Researcher: The target is a methyltransferase from a Candidatus Woesearchaeota archaeon.

Target sequence: MMEIYHPREDSYLLEKYVKKHAKGICLDMGTGSGIQAKAAASSKKVVKVFALDINRQAVGHCREIRNKKIICLKSDLFMVFRGNRDYRDLKFDTIIFNPPYLPEEKKDKDIALDGGEKGYELIQKFLNQAKFYMKPRTIILLVFSSFTGRDKVNQYLLKKGFRFREMEKAHIFFEDIYCYKIMQK

Starting minibinder: MIEEIIKTLKKIVKTSKTPEEFELRAGRYLSRRLRRFPPGEEKPLKKVLLFIFLEALEEFKKLRR

Here is the predicted structure of the unmutated complex.
């Protein structure tokens, strides 16, 4: 049973770059508390924010923000848009994702912090789906943990034809959190 | 809760082969457990978890020396 992820240091790191870079039509994947959606919506450069979460309680919480720019939808990654005529031509200018990224110990059952069996696999699935909703100038703002494996993420991004920049690294407890800006080549 | 964490760290001590492996596994586990607690309770808990980590690291070193 998943709970809403409360904002923590990784959330605030990502929020900083959302405020700086978000523009146009935005996607907040895994919106949780709605922190990134609110940050994006506060910008005059942002027209609309799709705030998605697989957790129904997070979607309900998101709707309580009552911001006219924010559309809150329940979805497993991009599934809500697939095969939907209303979203047939939908492309995003800014895509925001703070995934569950901690590597899983086999016996750890806390779903709220899980990214499936491996946080890296969720990032792969996300990036594969995201390509279909991008323009040439779309940016992705992604945070992930050193426990996910920075080199693995870097190699995957290169393999799939992305270019990227590490915007910031923050050390938090036993881990580093990376914030990346990712674009198509 | 604390008892469960100590039990798991003892298992990591016994099953890790190098200091680097122990530190990675223990740090990862403790970071995940910290994130389960409500915001605002993290700071005092970090100190407790760090103390427990250091005790487990000492035990690991004794078993390998």
């Amino acid at each position: 049973m998943m709970e809403i992820y409360h904002p923590r240091e990784d959330s605030y790191l990502l929020e900083k770059y959302v405020k700086k870079h978000a523009k146009g039509i935005c996607l907040d994947m895994g919106t949780g508390s709605g922190i990134q959606a609110k940050a994006a919506a506060s910008s005059k450069k942002v027209v609309k924010v799709f705030a998605l979460d697989i957790n129904r309680q997070a979607v309900g919480h998101c709707r309580e923000i009552r911001n006219k720019k924010i559309i809150c939808l329940k979805s497993d990654l991009f599934m809500v848009f697939r095969g939907n005529r209303d979203y047939r031509d939908l492309k995003f200018d800014t895509i925001i994702f703070n995934p569950p990224y901690l590597p899983e110990e086999k016996k750890d059952k806390d779903i709220a912090l899980d990214g499936g069996e491996k946080g890296y696999e969720l990032i792969q699935k996300f990036l594969n789906q995201a390509k279909f909703y991008m323009k040439p100038r779309t940016i992705i703002l992604l945070v992930f943990s050193s426990f996910t494996g920075r080199d693995k993420v870097n190699q995957y991004l290169l393999k799939k034809g992305f270019r990227f920049r590490e915007m910031e690294k923050a050390h938090i407890f036993f881990e580093d959190i990376y914030c990346y800006k990712i674009m198509q080549k | 809760m604390i008892e469960e964490i100590i039990k798991t760290l003892k298992k990591i001590v016994k099953t890790s082969k190098t200091p680097e492996e122990f530190e990675l596994r223990a740090g990862r586990y403790l970071s995940r457990r910290l994130r389960r607690f409500p915001p605002g309770e993290e700071k005092p808990l970090k100190k407790v978890l760090l103390f427990i980590f250091l005790e487990a690291l000492e035990e690991f070193k004794k078993l390998r020396r």

All structures and outcomes here are model predictions, untested by experiment.

The first trial is F37M+L50Y. Binder F37 makes a backbone hydrogen bond to target R8, and L50 grazes target F174. True or false: these mutations are predicted to favor binding over the starting design.

Modeller: False; predicted binding is about unchanged, so the start remains the current lead. M37 keeps the bond, which needs no particular side chain, and Y50 rests against F174 without evident benefit.

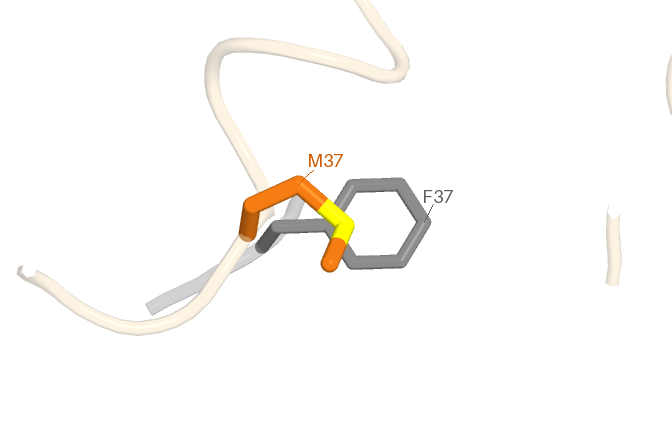
F37M, with no target residue near enough to draw; close-ups show old side chains gray, new ones orange and target residues blue. The close-ups each come from a single predicted structure, whose polar contacts are dashed; some don't hold up in repeat predictions, and the text doesn't count them.

Researcher: Next is R32Y+F37M+K46R. R32 contacts target L102, F37 bonds to target R8, and K46 pairs with target E9 while touching F173. Explain whether predicted affinity rises or falls against the current lead.

Modeller: It rises, and this becomes the current lead. M37 and R46 preserve the old contacts, while Y32 lies against target Y101, L102, P103 and I111. An aromatic ring plausibly suits that nonpolar patch, though its contribution isn't isolated.

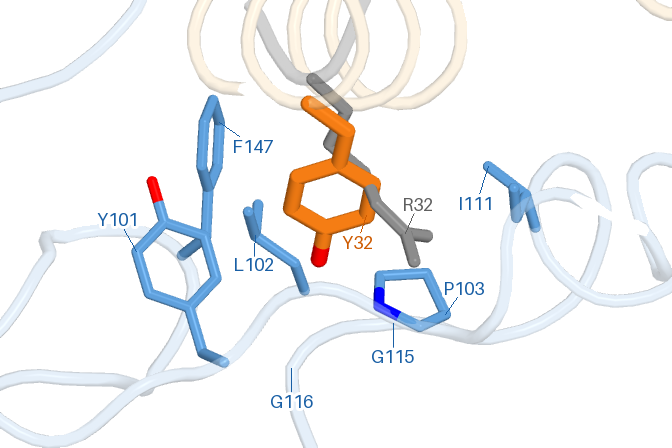
R32Y with target Y101, L102, P103 and I111.

Researcher: Binder G27 skims target F147 and F174, P39 touches target H6, and F53 meets F174. Does G27W+P39N+F53I give better predicted affinity?

Modeller: No, far poorer, with no reliable placement of the binder. Tryptophan may be too bulky for glycine's spot, but any of the three could be responsible.

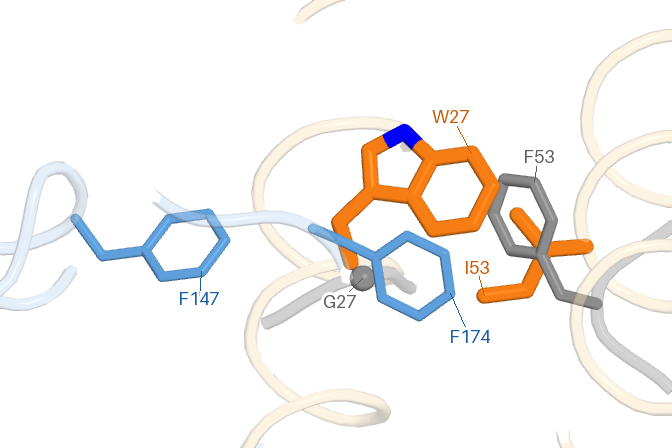
G27W and F53I with target F147 and F174.

Researcher: K11 brushes target K109, and L34 leans on target F173. True or false: K11R+L34N is predicted to favor binding.

Modeller: True, by a large margin, making it the current lead. R11 still only brushes K109, N34 still meets F173, and binder Y32 loses its packing with target P103. These contacts don't explain the gain.

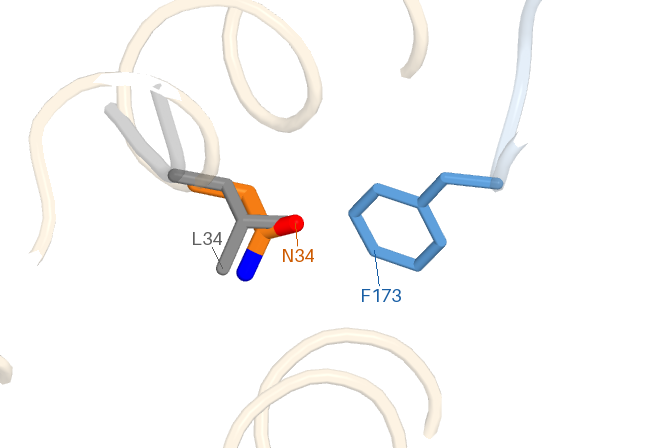
L34N with target F173.

Researcher: R33 forms a salt bridge with target D108, and R36 lightly touches target R8 and E104. Does R33E+R36M gain or lose predicted affinity?

Modeller: Neither, so the lead stands. E33 has no stable contact, while M36 reaches target Y5 and binder R28 adds hydrogen bonds to target Y101 and L113. These may offset the lost bridge.

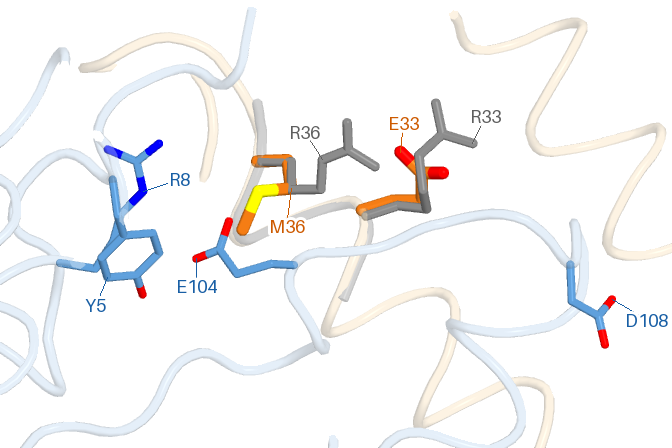
R33E and R36M with target Y5, R8, E104 and D108.

Researcher: L24 contacts target F147, R36 grazes target R8 and E104, and R46 pairs with target E9 and touches F173. Does L24F+R36M+R46Q improve predicted affinity?

Modeller: No, it is poorer. F24 keeps F147 and M36 reaches Y5, but neutral Q46 retains only F173. Binder E42 also loses its bridge to target R8, so weaker charge pairing is a likely cause.

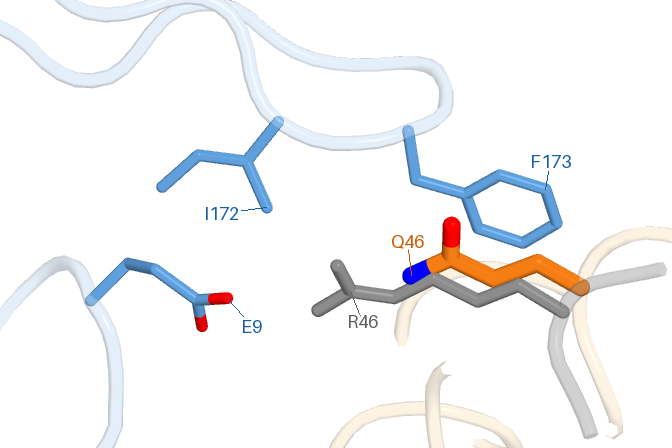
R46Q with target E9, I172 and F173.

Researcher: Binder L9 has no stable contact, R11 brushes target K109, and F53 meets target F174. True or false: L9M+R11K+F53Y should favor binding in the model.

Modeller: False; predicted binding is essentially unaffected, and the lead stays. Neither M9 nor K11 engages the target, and Y53 preserves an aromatic ring against F174.

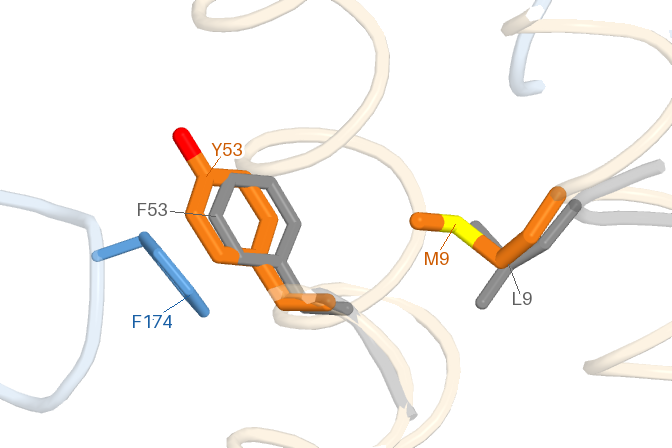
F53Y and L9M with target F174.

Researcher: Y29 hydrogen-bonds to target D108, E42 packs and pairs with target R8, and K43 skims target E9. Explain how Y29L+E42D+K43P shifts predicted affinity.

Modeller: It drops sharply. L29 touches D108 and I111 but cannot make that hydrogen bond, and the shorter D42 keeps the bridge without the packing. P43 makes no lasting contact and may distort the third helix.

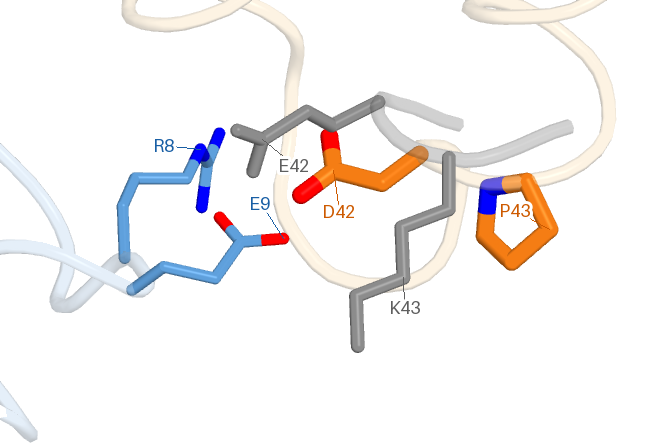
E42D and K43P with target R8 and E9.

Researcher: I12 rests on target A112, L49 on target F173, and F53 on target F174. Does I12A+L49K+F53L give better predicted affinity?

Modeller: No, much poorer. A12 shifts to target L113, L53 keeps F174, and K49 meets both phenylalanines. Placing a charge against these rings while shrinking two hydrophobic side chains is probably costly.

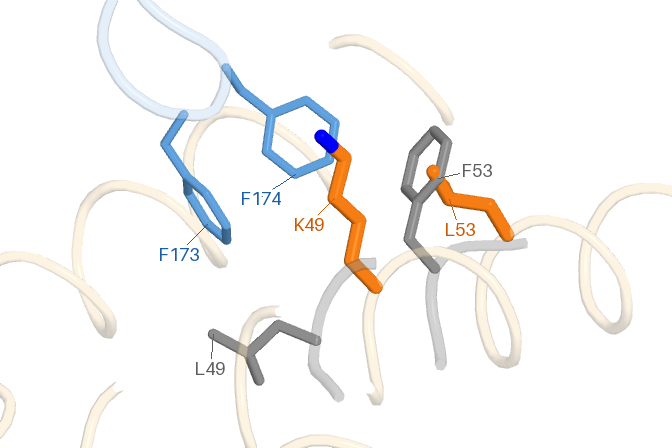
L49K and F53L with target F173 and F174.

Researcher: Binder T8 grazes target D108 and A112, L30 contacts target F174, and R46 engages target E9 and F173. True or false: T8E+L30Q+R46M is predicted to favor binding.

Modeller: False; it is strongly disfavored, and no convincing complex emerges. An acid near D108, a polar group beside F174 and the missing charge opposite E9 are all plausible causes.

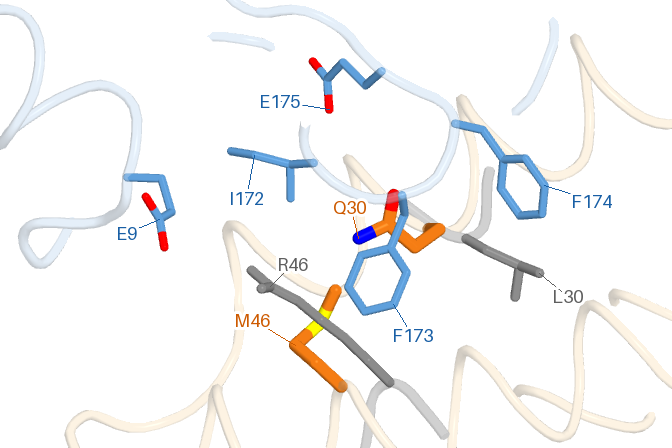
R46M and L30Q with target E9, F173 and F174.

Researcher: R46 bridges to target E9 and touches F173, while F53 meets target F174. Does R46K+F53Y gain or lose predicted affinity?

Modeller: It loses heavily. Both positions keep their contacts, though binder R35 loses its hydrogen bond to target Y5. F53Y was tolerated earlier, so suspicion falls on lysine or the combination, but the contacts hardly explain so large a drop.

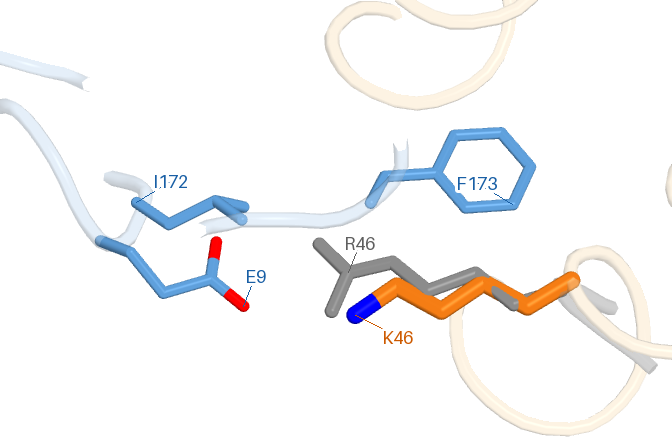
R46K with target E9, I172 and F173.

Researcher: G27 skims target F147 and F174, L50 grazes F174, and A56 has no stable contact. Does G27P+L50E+A56S improve predicted affinity?

Modeller: Yes, and it becomes the current lead. P27 nestles against both rings, E50 touches target F173, and S56 remains uninvolved. Binder R28 and Y32 gain backbone hydrogen bonds to target Y101. Proline's compact ring may help seat the second helix, though the credit can't be divided.

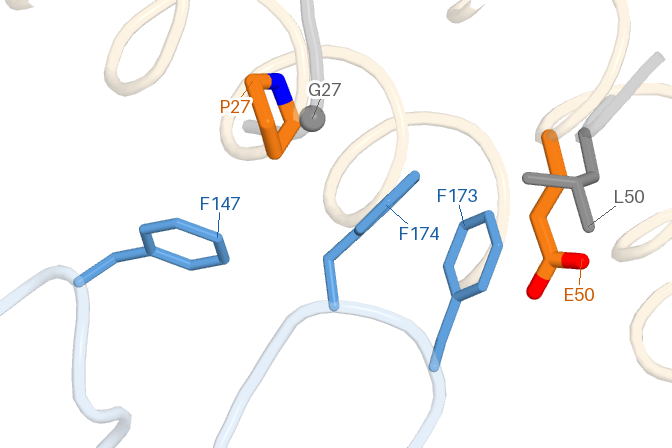
G27P and L50E with target F147, F173 and F174.

Researcher: R46 pairs with target E9, and both it and E50 touch target F173. True or false: R46L+E50Y is predicted to favor binding.

Modeller: False; the model disfavors it. Both still touch F173 and Y50 adds F174, but the E9 bridge disappears, as do hydrogen bonds to target Y101, P103 and R8. Extra hydrophobic contact apparently doesn't compensate.

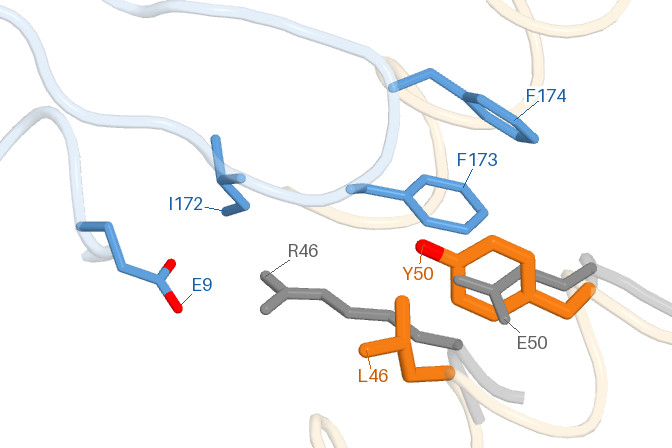
R46L and E50Y with target E9, F173 and F174.

Researcher: Y32 engages target Y101, L102, P103 and I111. R35 bridges to target D10 and E175, and contacts Y5, R8 and Y101. Explain what Y32S+R35H does to predicted affinity.

Modeller: It falls steeply. S32 has no steady partner, and H35 keeps only hydrogen bonds to R8 and E175. Serine probably leaves the nonpolar patch uncovered, while histidine lacks arginine's reach and dependable charge.

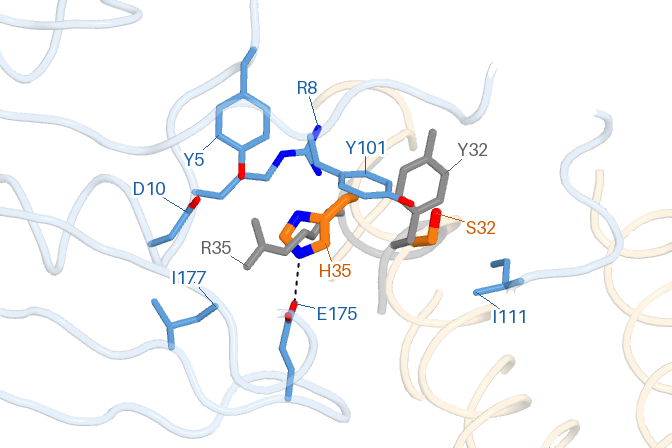
Y32S and R35H with target Y5, R8, D10, Y101, I111 and E175.

Researcher: R11 touches target K109, Y29 bonds to target D108 and contacts I111, and N34 meets target F173. Does R11K+Y29V+N34L give better predicted affinity?

Modeller: No, far poorer. K11 pairs with target D110, V29 moves to L113, and L34 keeps F173. Losing tyrosine's hydrogen bond may matter, as may undoing both mutations behind the earlier large gain.

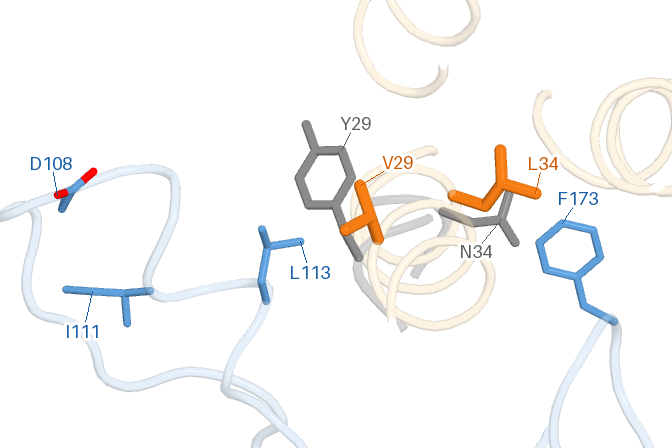
Y29V and N34L with target D108, I111, L113 and F173.

Researcher: T15 grazes target L113, R33 pairs with target D108, and N34 touches target F173. True or false: T15S+R33K+N34T should favor binding in the model.

Modeller: False; it is strongly disfavored. S15 loses touch, K33 keeps the bridge, and T34 retains F173 and adds a backbone bond to target R8. Binder R28 and Y32 lose their backbone bonds to target Y101, perhaps reflecting a shifted helix.

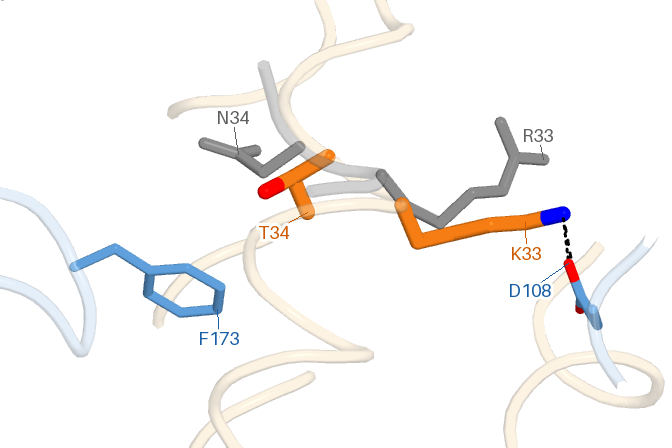
R33K and N34T with target D108 and F173.

Researcher: P27 contacts target F147 and F174, S31 skims those and nearby residues, and R36 now pairs with target E104. Does P27I+S31V+R36D gain or lose predicted affinity?

Modeller: It loses. I27 keeps both rings and V31 meets them plus F173, but D36 forfeits the bridge. Binder T8 and R11 also lose contacts, so added bulk may displace the binder.

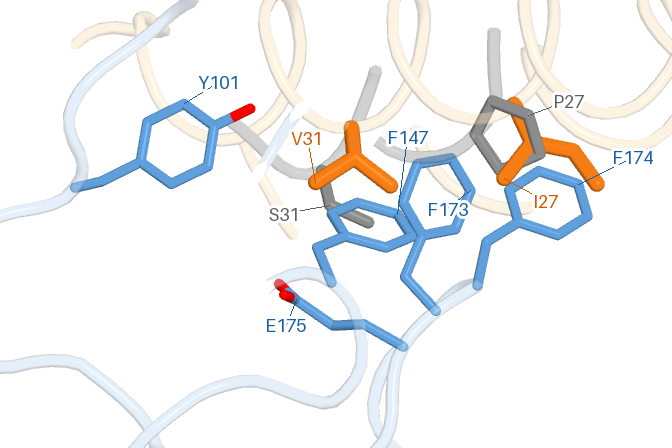
P27I and S31V with target Y101, F147, F173, F174 and E175.

Researcher: R25 bonds to target A112's backbone, M37 makes a backbone bond to target R8, and K43 brushes target E9. Does R25M+M37L+K43Q improve predicted affinity?

Modeller: No, it is poorer. L37 keeps its bond and Q43 gains one to E9, but M25 merely touches target L113. The lost A112 bond may contribute, along with binder Y32's lost bond to target Y101.

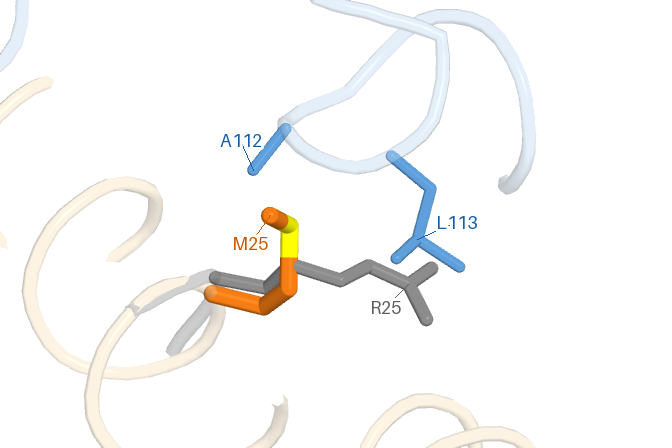
R25M with target A112 and L113.

Researcher: Which design is best overall?

Modeller: The lead from the twelfth trial, carrying K11R+G27P+R32Y+L34N+F37M+K46R+L50E+A56S. It is predicted to bind far better than the start, with a confidently modelled interface.

Final sequence: MIEEIIKTLKRIVKTSKTPEEFELRAPRYLSYRNRRMPPGEEKPLRKVLEFIFLESLEEFKKLRR

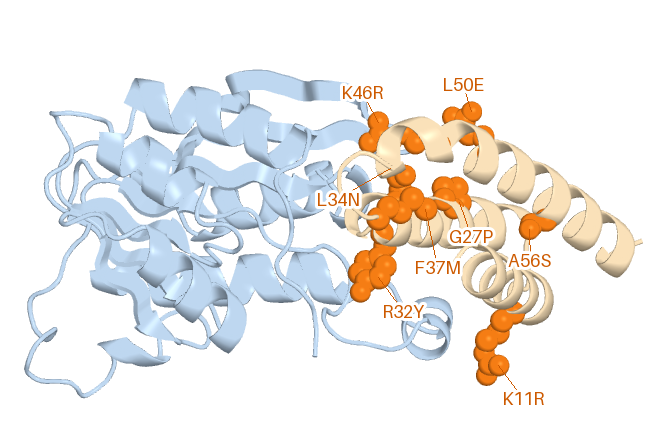
The final complex, with the target pale blue, the binder pale orange and mutated side chains as orange spheres.

Researcher: What does this target want from a binder?

Modeller: The predictions favor an interface carried by the binder's second and third helices, although mutations came in groups, so individual preferences are inferred. Target F147, F173 and F174 suit a compact proline at binder position 27, leucines at 30 and 49, and an aromatic ring at 53. Asparagine is favored at 34, for unclear reasons.

Binder Y32 covers target Y101, L102 and I111, while Y29 hydrogen-bonds to target D108, and R25 and R28 bond to the target's backbone. Arginine is preferred at 35, facing target D10 and E175, and at 46, facing target E9. Binder E42 complements target R8.

The predictions argue against shrinking those tyrosines, replacing R35 or R46, crowding positions 27 and 31, making 30 or 49 polar, and putting proline at 43. Extra contacts alone are no guarantee of better predicted binding.